Q: The target is Immunity protein 50 of a bacterial polymorphic toxin system: MDGIIECYWFENEHIGLPRTLFHRIRIPFESFDSGLDYVSQPECTELVVEWINLGLDDPAALDGIEIVMGRTPDVEASIYVGAAHNWYQIEKLTLTRIGTRYEVKCTGKVEFSREGVANDELFAFETMVEYRGAV

The starting nanobody, numbered sequentially along its chain, is: QVQLQESGGGSVQAGGSLRLSCVASGSTSLIRATDWYRQAPGKQRELVAGITLPGLIIYGDFVKGRFTISRDNAKNTVYLQMDSLKPEDTAVYYCAAFVRDSGGNRFVYWGHGTQVTVSS

Modelled complex:
Amino acid sequence: MDGIIECYWFENEHIGLPRTLFHRIRIPFESFDSGLDYVSQPECTELVVEWINLGLDDPAALDGIEIVMGRTPDVEASIYVGAAHNWYQIEKLTLTRIGTRYEVKCTGKVEFSREGVANDELFAFETMVEYRGAV
Amino acid sequence: QVQLQESGGGSVQAGGSLRLSCVASGSTSLIRATDWYRQAPGKQRELVAGITLPGLIIYGDFVKGRFTISRDNAKNTVYLQMDSLKPEDTAVYYCAAFVRDSGGNRFVYWGHGTQVTVSS
Repeated sequence: MDGIIECYWFENEHIGLPRTLFHRIRIPFESFDSGLDYVSQPECTELVVEWINLGLDDPAALDGIEIVMGRTPDVEASIYVGAAHNWYQIEKLTLTRIGTRYEVKCTGKVEFSREGVANDELFAFETMVEYRGAV
Repeated sequence: QVQLQESGGGSVQAGGSLRLSCVASGSTSLIRATDWYRQAPGKQRELVAGITLPGLIIYGDFVKGRFTISRDNAKNTVYLQMDSLKPEDTAVYYCAAFVRDSGGNRFVYWGHGTQVTVSS
């Protein structure tokens, strides 16, 4: 199942953020073994990448876009696994256009939010996403 | 840096409703997501619902449309509306705030919890 990339407008006067266009990537994972013994395996979940500010004139011009730790400081990612919301620290995520879709290649680390549940875990994947426009 | 206070718990009969509130104070501008969790005696704590700063909402599988998360940014408050309550919803409900500071450090702050008891 393909993931999606979409965009949204967000503003927040309290933090001085003017109306800004952001992208979000949502990647469903149909099944994987998390290694956690208190949930059914395999787990099905979604990884979400938020706050992608690209400054593009054309919000669909996503070929060659890179999200790299240290270069895209506002980007935040999370994954819902182990019956919990967990931070996902992106090392690198790239988009390469293939026809009408984009290939995502991503490396990063799941930071489990529950105390004593699991150590942080490297998690890398490749998948396809479709641009769906504004939400 | 962030303090969370839950309220709105109590005892109700099955089929009843409750609305929980989670009020945040301290460095609230650093909150990136707020979740509700619950823990029943002898069970693991589990995600009930969450709302991210841009407004993406998630629910635990067991919710099946019975609960609704919402927020009021002016009051730094996240709500959990709980309808069609069942005895298996009996638990202590906690809110948790996911925080990221300017250095990129990530934290989770927990409230003290509020008891929900649903009797048959």

A: Every structure and every effect on binding here comes from a model's prediction and assessment of the interface, not from measurement.

Q: What does S29D/V99R/F107L do to the nanobody?

A: S29 sits in CDR1, and V99 and F107 in CDR3. Their partners are unknown, because the starting design has no reliable placement on the target. The variant ranks lower, so the start remains the baseline. Its placement is also uncertain, and no contacts explain the drop.

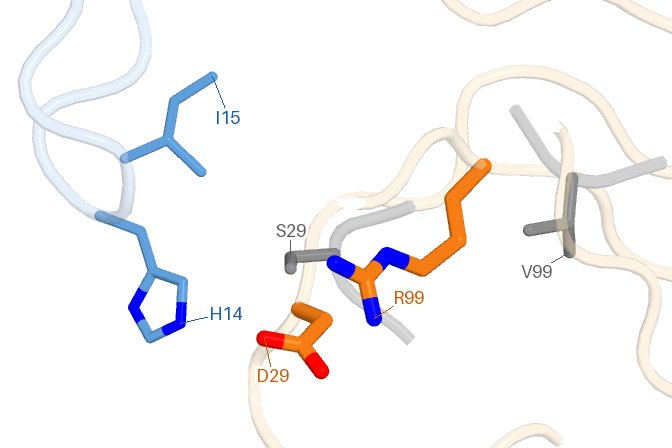
Binder substitutions S29D/V99R are shown with target H14 and I15, with old side chains gray, new ones orange and target residues blue. Here and below, any dashes link polar atoms that lie close in one sampled model; a bond that most other predictions lack is treated as absent in the text.

Q: How about D35P/P54I?

A: Neither D35 in CDR1 nor P54 in CDR2 has dependable contacts. Predicted binding is weaker, and the complex stays unresolved. Adding one proline and removing another could alter the backbone's shape, but the two effects cannot be separated.

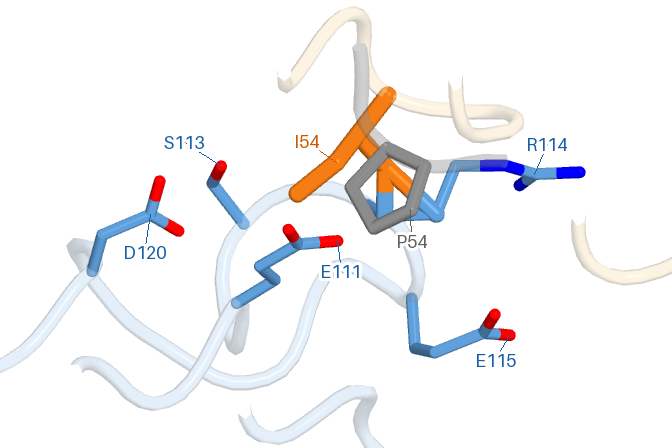
Binder P54I appears with target E111, R114 and E115, the old binder overlaid on the new pose.

Q: And R32L/D35Y/R106N?

A: This replaces three charged binder residues, two in CDR1 and one in CDR3, none with an established partner. Computed binding goes down. Without a trustworthy pose, it is unclear which substitution matters.

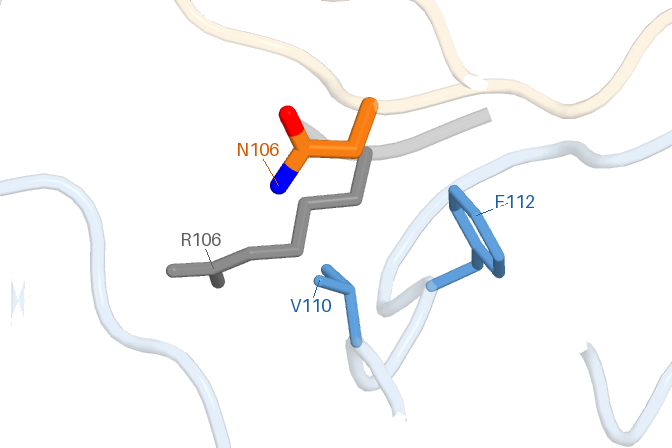
Binder R106N appears with target V110 and F112, the old binder overlaid on the new pose.

Q: What happens with P54L alone?

A: The contacts of this CDR2 proline are undefined in the baseline. The variant ranks about the same and is not kept. Leucine is also nonpolar, though less constraining to the backbone, and it leaves the placement unsettled.

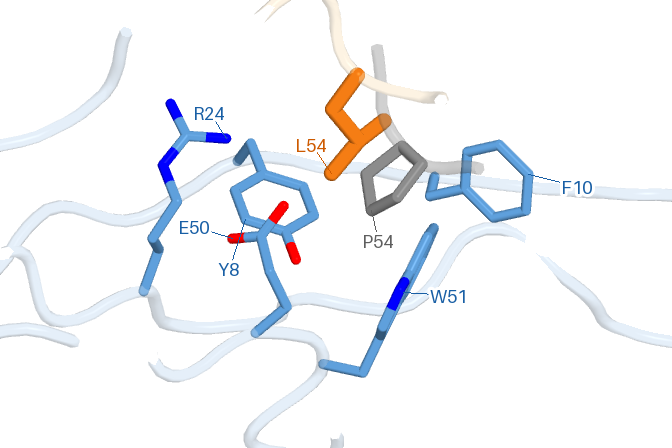
Binder P54L is shown with target Y8, F10 and W51.

Q: What about R106T?

A: This swaps a long, positive CDR3 side chain, its partners unknown, for a short polar one. The result is inferior by the score, and the starting design stays. The arginine's charge or reach may be useful, although neither design gives a pose firm enough to show how.

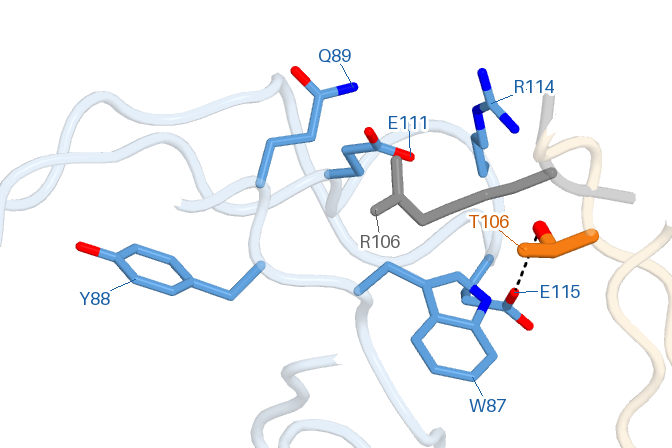
Binder R106T is shown with target W87, E111 and R114.

Q: What does L53A do?

A: L53 lies in CDR2, again with no assignable contacts. Predicted binding is stronger, and this variant becomes the baseline. The nanobody now has a credible placement, with its A53 against target F10 and W51. A small nonpolar side chain may help this version of the loop settle on that aromatic patch.

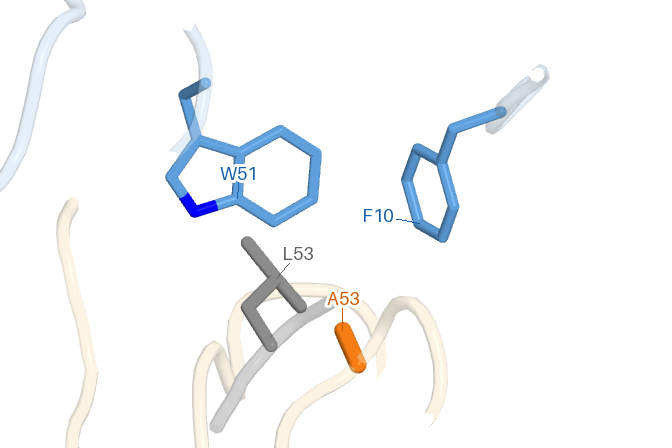
Binder L53A is shown with target F10 and W51.

Q: With A53 in place, how does P54S/I57T fare?

A: In CDR2, P54 rests against target Y8 and W51, while I57 has no consistent partner. The variant ranks lower, and its placement becomes uncertain. Serine plausibly suits those aromatic rings less than proline's rigid, nonpolar ring does, though I57T may contribute.

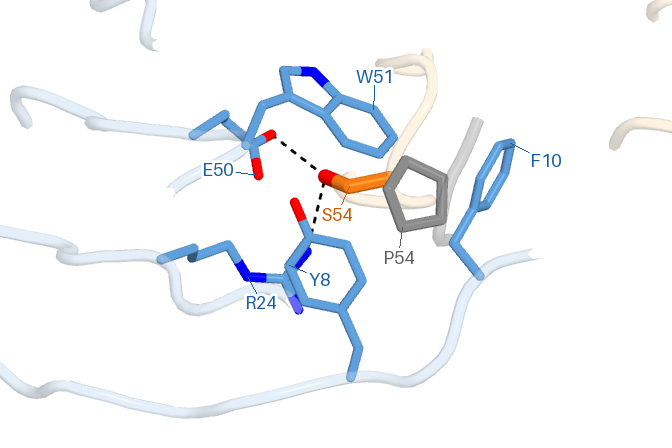
Binder P54S is shown with target Y8, F10 and W51.

Q: And P54Q/L56Y?

A: Binder P54 touches target Y8 and W51, and its CDR2 neighbor L56 lies against target R24, R26 and V48. Computed binding goes down sharply, leaving no dependable pose. Leucine may fit among the valine and the arginines' hydrocarbon stems where tyrosine is too bulky, but losing the proline could also account for the drop.

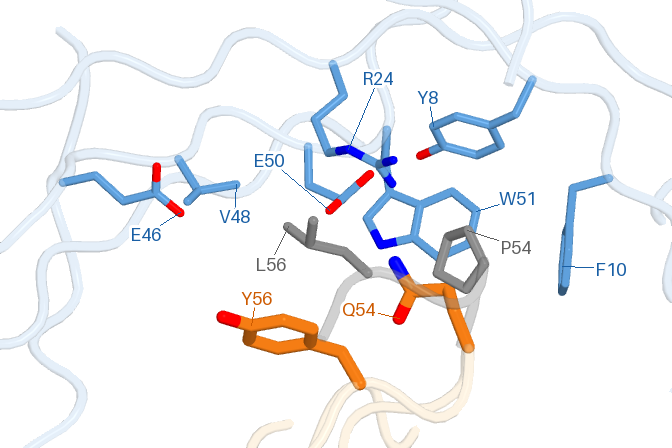
Binder P54Q/L56Y is shown with target Y8, R24, V48 and W51.

Q: What comes of A53G/P54R?

A: These two CDR2 residues together cover target Y8, F10 and W51. Predicted binding is much weaker, so the L53A design remains the baseline. New contacts cannot be assigned. Glycine removes a packing surface and arginine brings a large, flexible, charged group, which together may loosen the loop on the aromatic patch.

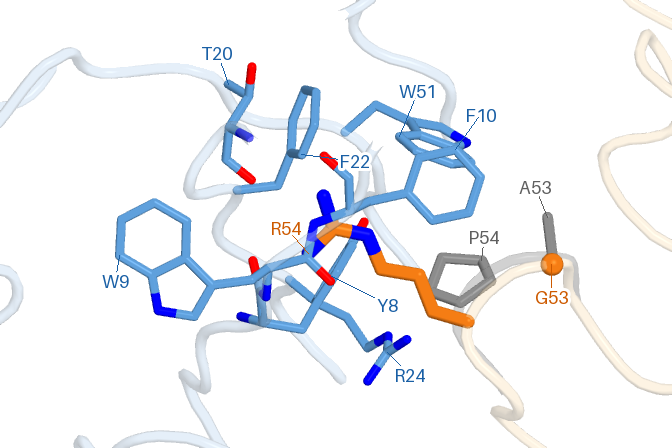
Binder A53G/P54R appears with target Y8, F10 and W51, the variant overlaid on the earlier design's pose.

Q: How about L30Y/A53L/F98R?

A: L30 in CDR1 only grazes target I15, A53 in CDR2 meets target F10 and W51, and F98 in CDR3 leans on target H85 and W87. This variant ranks far higher, and all three substitutions enter the baseline.

Binder R98 keeps the phenylalanine's partners and adds a hydrogen bond to target S78. The restored L53 covers the same rings as alanine did, Y30 makes no lasting contact, and binder R106 gains a backbone hydrogen bond to target R114. Arginine's ability to pack and hydrogen-bond at once is a plausible reason, though this variant does not isolate it. Leucine at 53 evidently fits in this setting, so smaller is not always better there.

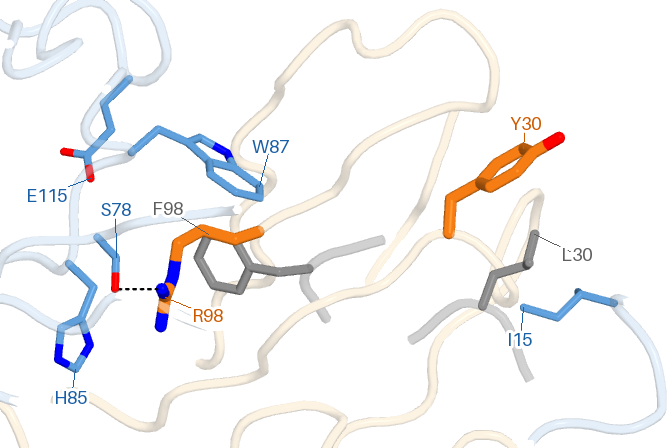
Binder L30Y/F98R is shown with target I15, S78, H85 and W87.

Q: What does F107M do to that baseline?

A: F107, in CDR3, makes a backbone hydrogen bond to target W87. The variant is far inferior by the score. M107 has no stable contact, binder R98 comes off target W87, and framework Y37 loses both its packing on target A84 and its hydrogen bond to the backbone of target H85. Methionine has the same backbone atoms, so the phenylalanine ring probably matters by holding CDR3 and its neighbors in position.

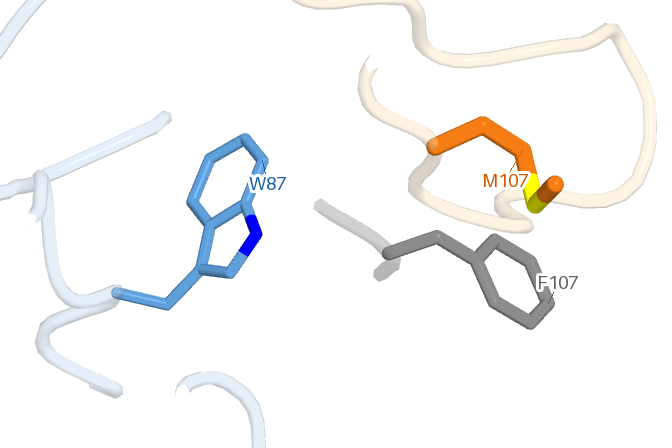
Binder F107M is shown with target W87.

Q: What about R32W?

A: R32 in CDR1 lies against target E76 and W87 and forms a salt bridge with that glutamate. Computed binding goes down a long way, and the nanobody can no longer be placed reliably. Tryptophan offers a broad surface but no positive charge, so the likely cost is the salt bridge, perhaps along with a poor fit for the rigid ring.

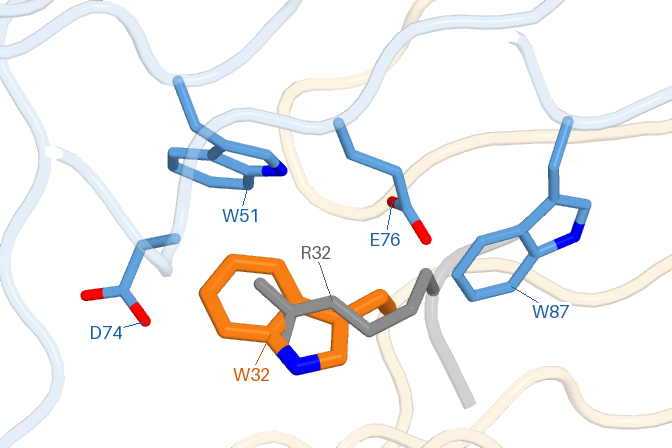
Binder R32W is shown with target W51, D74, E76 and W87.

Q: And P54G/R98F/R100Y?

A: Binder P54 now touches target Y8, E50 and W51. In CDR3, R98 engages target S78, H85 and W87. Binder R100 packs against target E76 and W87, forms a salt bridge with E76, and hydrogen-bonds to the target backbone at P73 and D74.

The variant ranks far lower, with no credible pose. The aromatic replacements cannot reproduce the arginines' polar network, and glycine may slacken CDR2. Any of these could contribute.

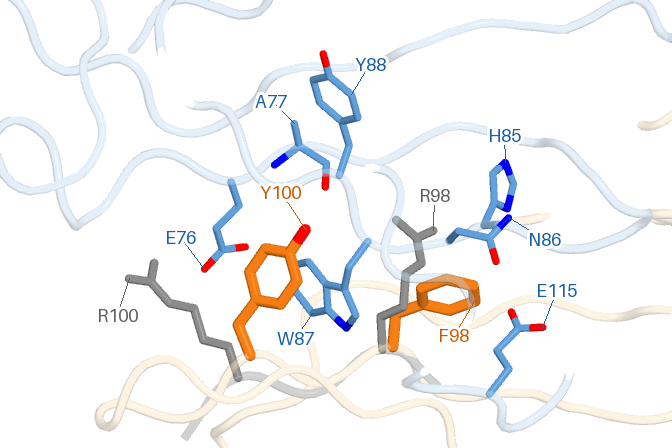
Binder R98F/R100Y appears with target E76, H85 and W87, the variant overlaid on the earlier design's pose.

Q: How does P54I/R100S compare?

A: Binder P54 sits on the target's aromatic patch, and binder R100 holds target E76 and the nearby backbone. Predicted binding is much weaker, and the new interface is undefined. Serine is uncharged and probably too short to reach the arginine's partners, but its effect is mixed with that of replacing the proline.

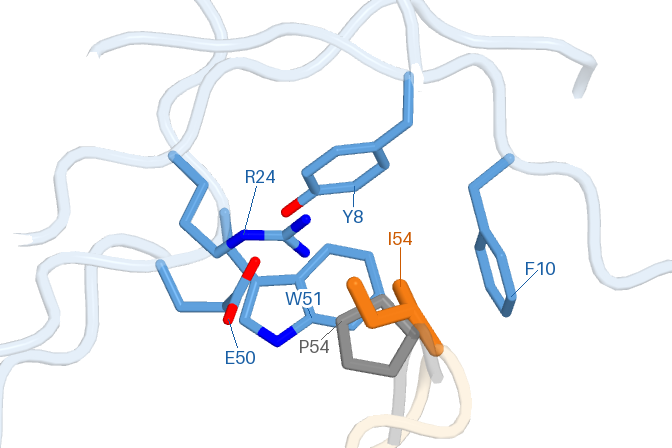
Binder P54I is shown with target Y8, E50 and W51.

Q: What does R98T do by itself?

A: Binder R98 hydrogen-bonds to target S78 while lying against target H85 and W87. Computed binding goes down steeply, and the placement becomes doubtful. This single substitution shows that the baseline depends on position 98. Threonine can form hydrogen bonds too, so polarity alone seems insufficient without arginine's length or charge.

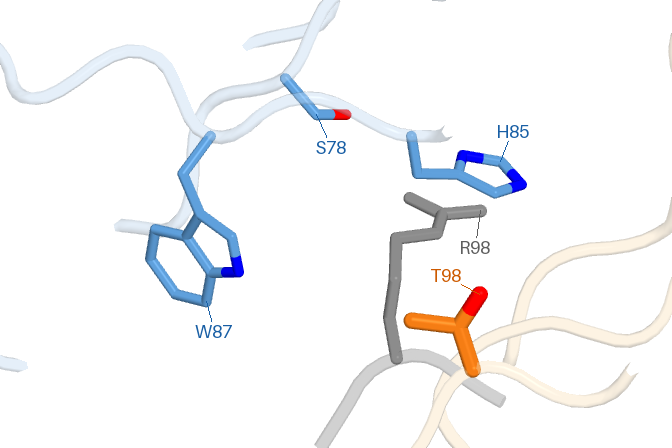
Binder R98T is shown with target S78, H85 and W87.

Q: What about R98K/R106G?

A: Binder R98 has those same partners. Further along CDR3, R106 touches target W87, Q89 and R114 and forms a salt bridge with target E111. It also has the backbone hydrogen bond to target R114, whose like charge is close by.

The variant is far inferior by the score and has no reliable pose, so the baseline holds. Lysine keeps the charge but lacks arginine's flat, hydrogen-bonding tip, while glycine gives up the salt bridge and side-chain packing. Since they change together, lysine cannot be judged alone.

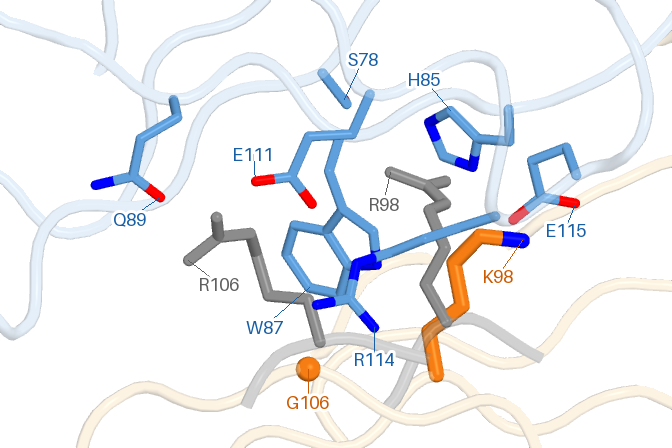
Binder R98K/R106G is shown with target S78, H85, W87, E111 and R114.

Q: And S29F/I58H?

A: S29 in CDR1 has no regular partner, and I58 in CDR2 only brushes target E46 and H85. Predicted binding is stronger, and both substitutions are kept. Binder F29 rests on target H14, binder H58 meets target Y80, and framework L47 gains contact with target A84. Rings at two underused positions appear to widen the interface, though neither can be credited separately.

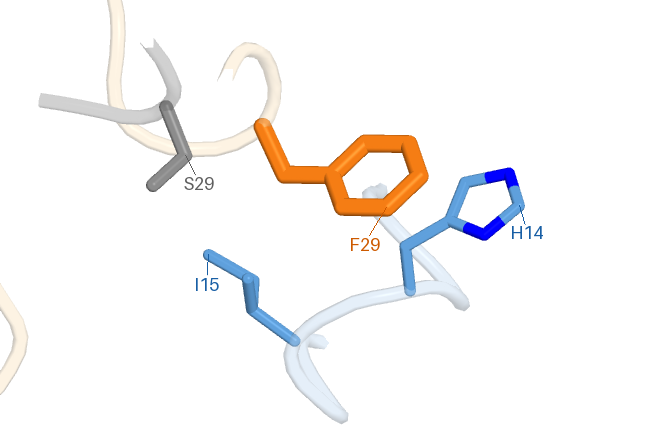
Binder S29F is shown with target H14 and I15.

Q: Which design ranks highest overall?

A: The one carrying S29F/L30Y/I58H/F98R, with position 53 back to leucine. It ranks far higher than the start, and its interface is predicted with confidence: QVQLQESGGGSVQAGGSLRLSCVASGSTFYIRATDWYRQAPGKQRELVAGITLPGLIHYGDFVKGRFTISRDNAKNTVYLQMDSLKPEDTAVYYCAARVRDSGGNRFVYWGHGTQVTVSS

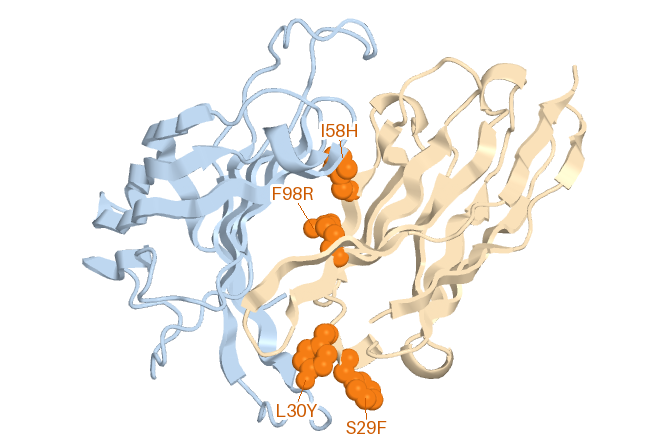
The whole final complex shows the target in pale blue and the binder in pale orange, with side chains that differ from the start as orange spheres.

Q: What does this target want from a binder?

A: The predictions favor arginines around target E76 and W87. In the final complex, binder R32 and R100 both form salt bridges with target E76, and R100 also hydrogen-bonds to the target backbone at P73 and V75. Binder R106 pairs with target E111. Binder R98 lies against target H85 and W87, its hydrogen bond now going to H85.

They also favor nonpolar CDR2 residues: leucine or, depending on context, alanine at 53 and proline at 54 against target Y8, F10 and W51, and leucine at 56 against target R24, R26 and V48. Rings add further contact, with binder F29, Y30 and H58 on target H14, I15 and Y80 respectively. Framework Y37 and L47 cover target A84, and binder F107 seems to support that region indirectly.

The clearest things to avoid, each lowering predicted binding on its own, are tryptophan at binder position 32, threonine at 98 or 106, and methionine at 107. The case for keeping binder P54, L56 and R100 is less direct, resting on their modelled contacts and on variants with several substitutions.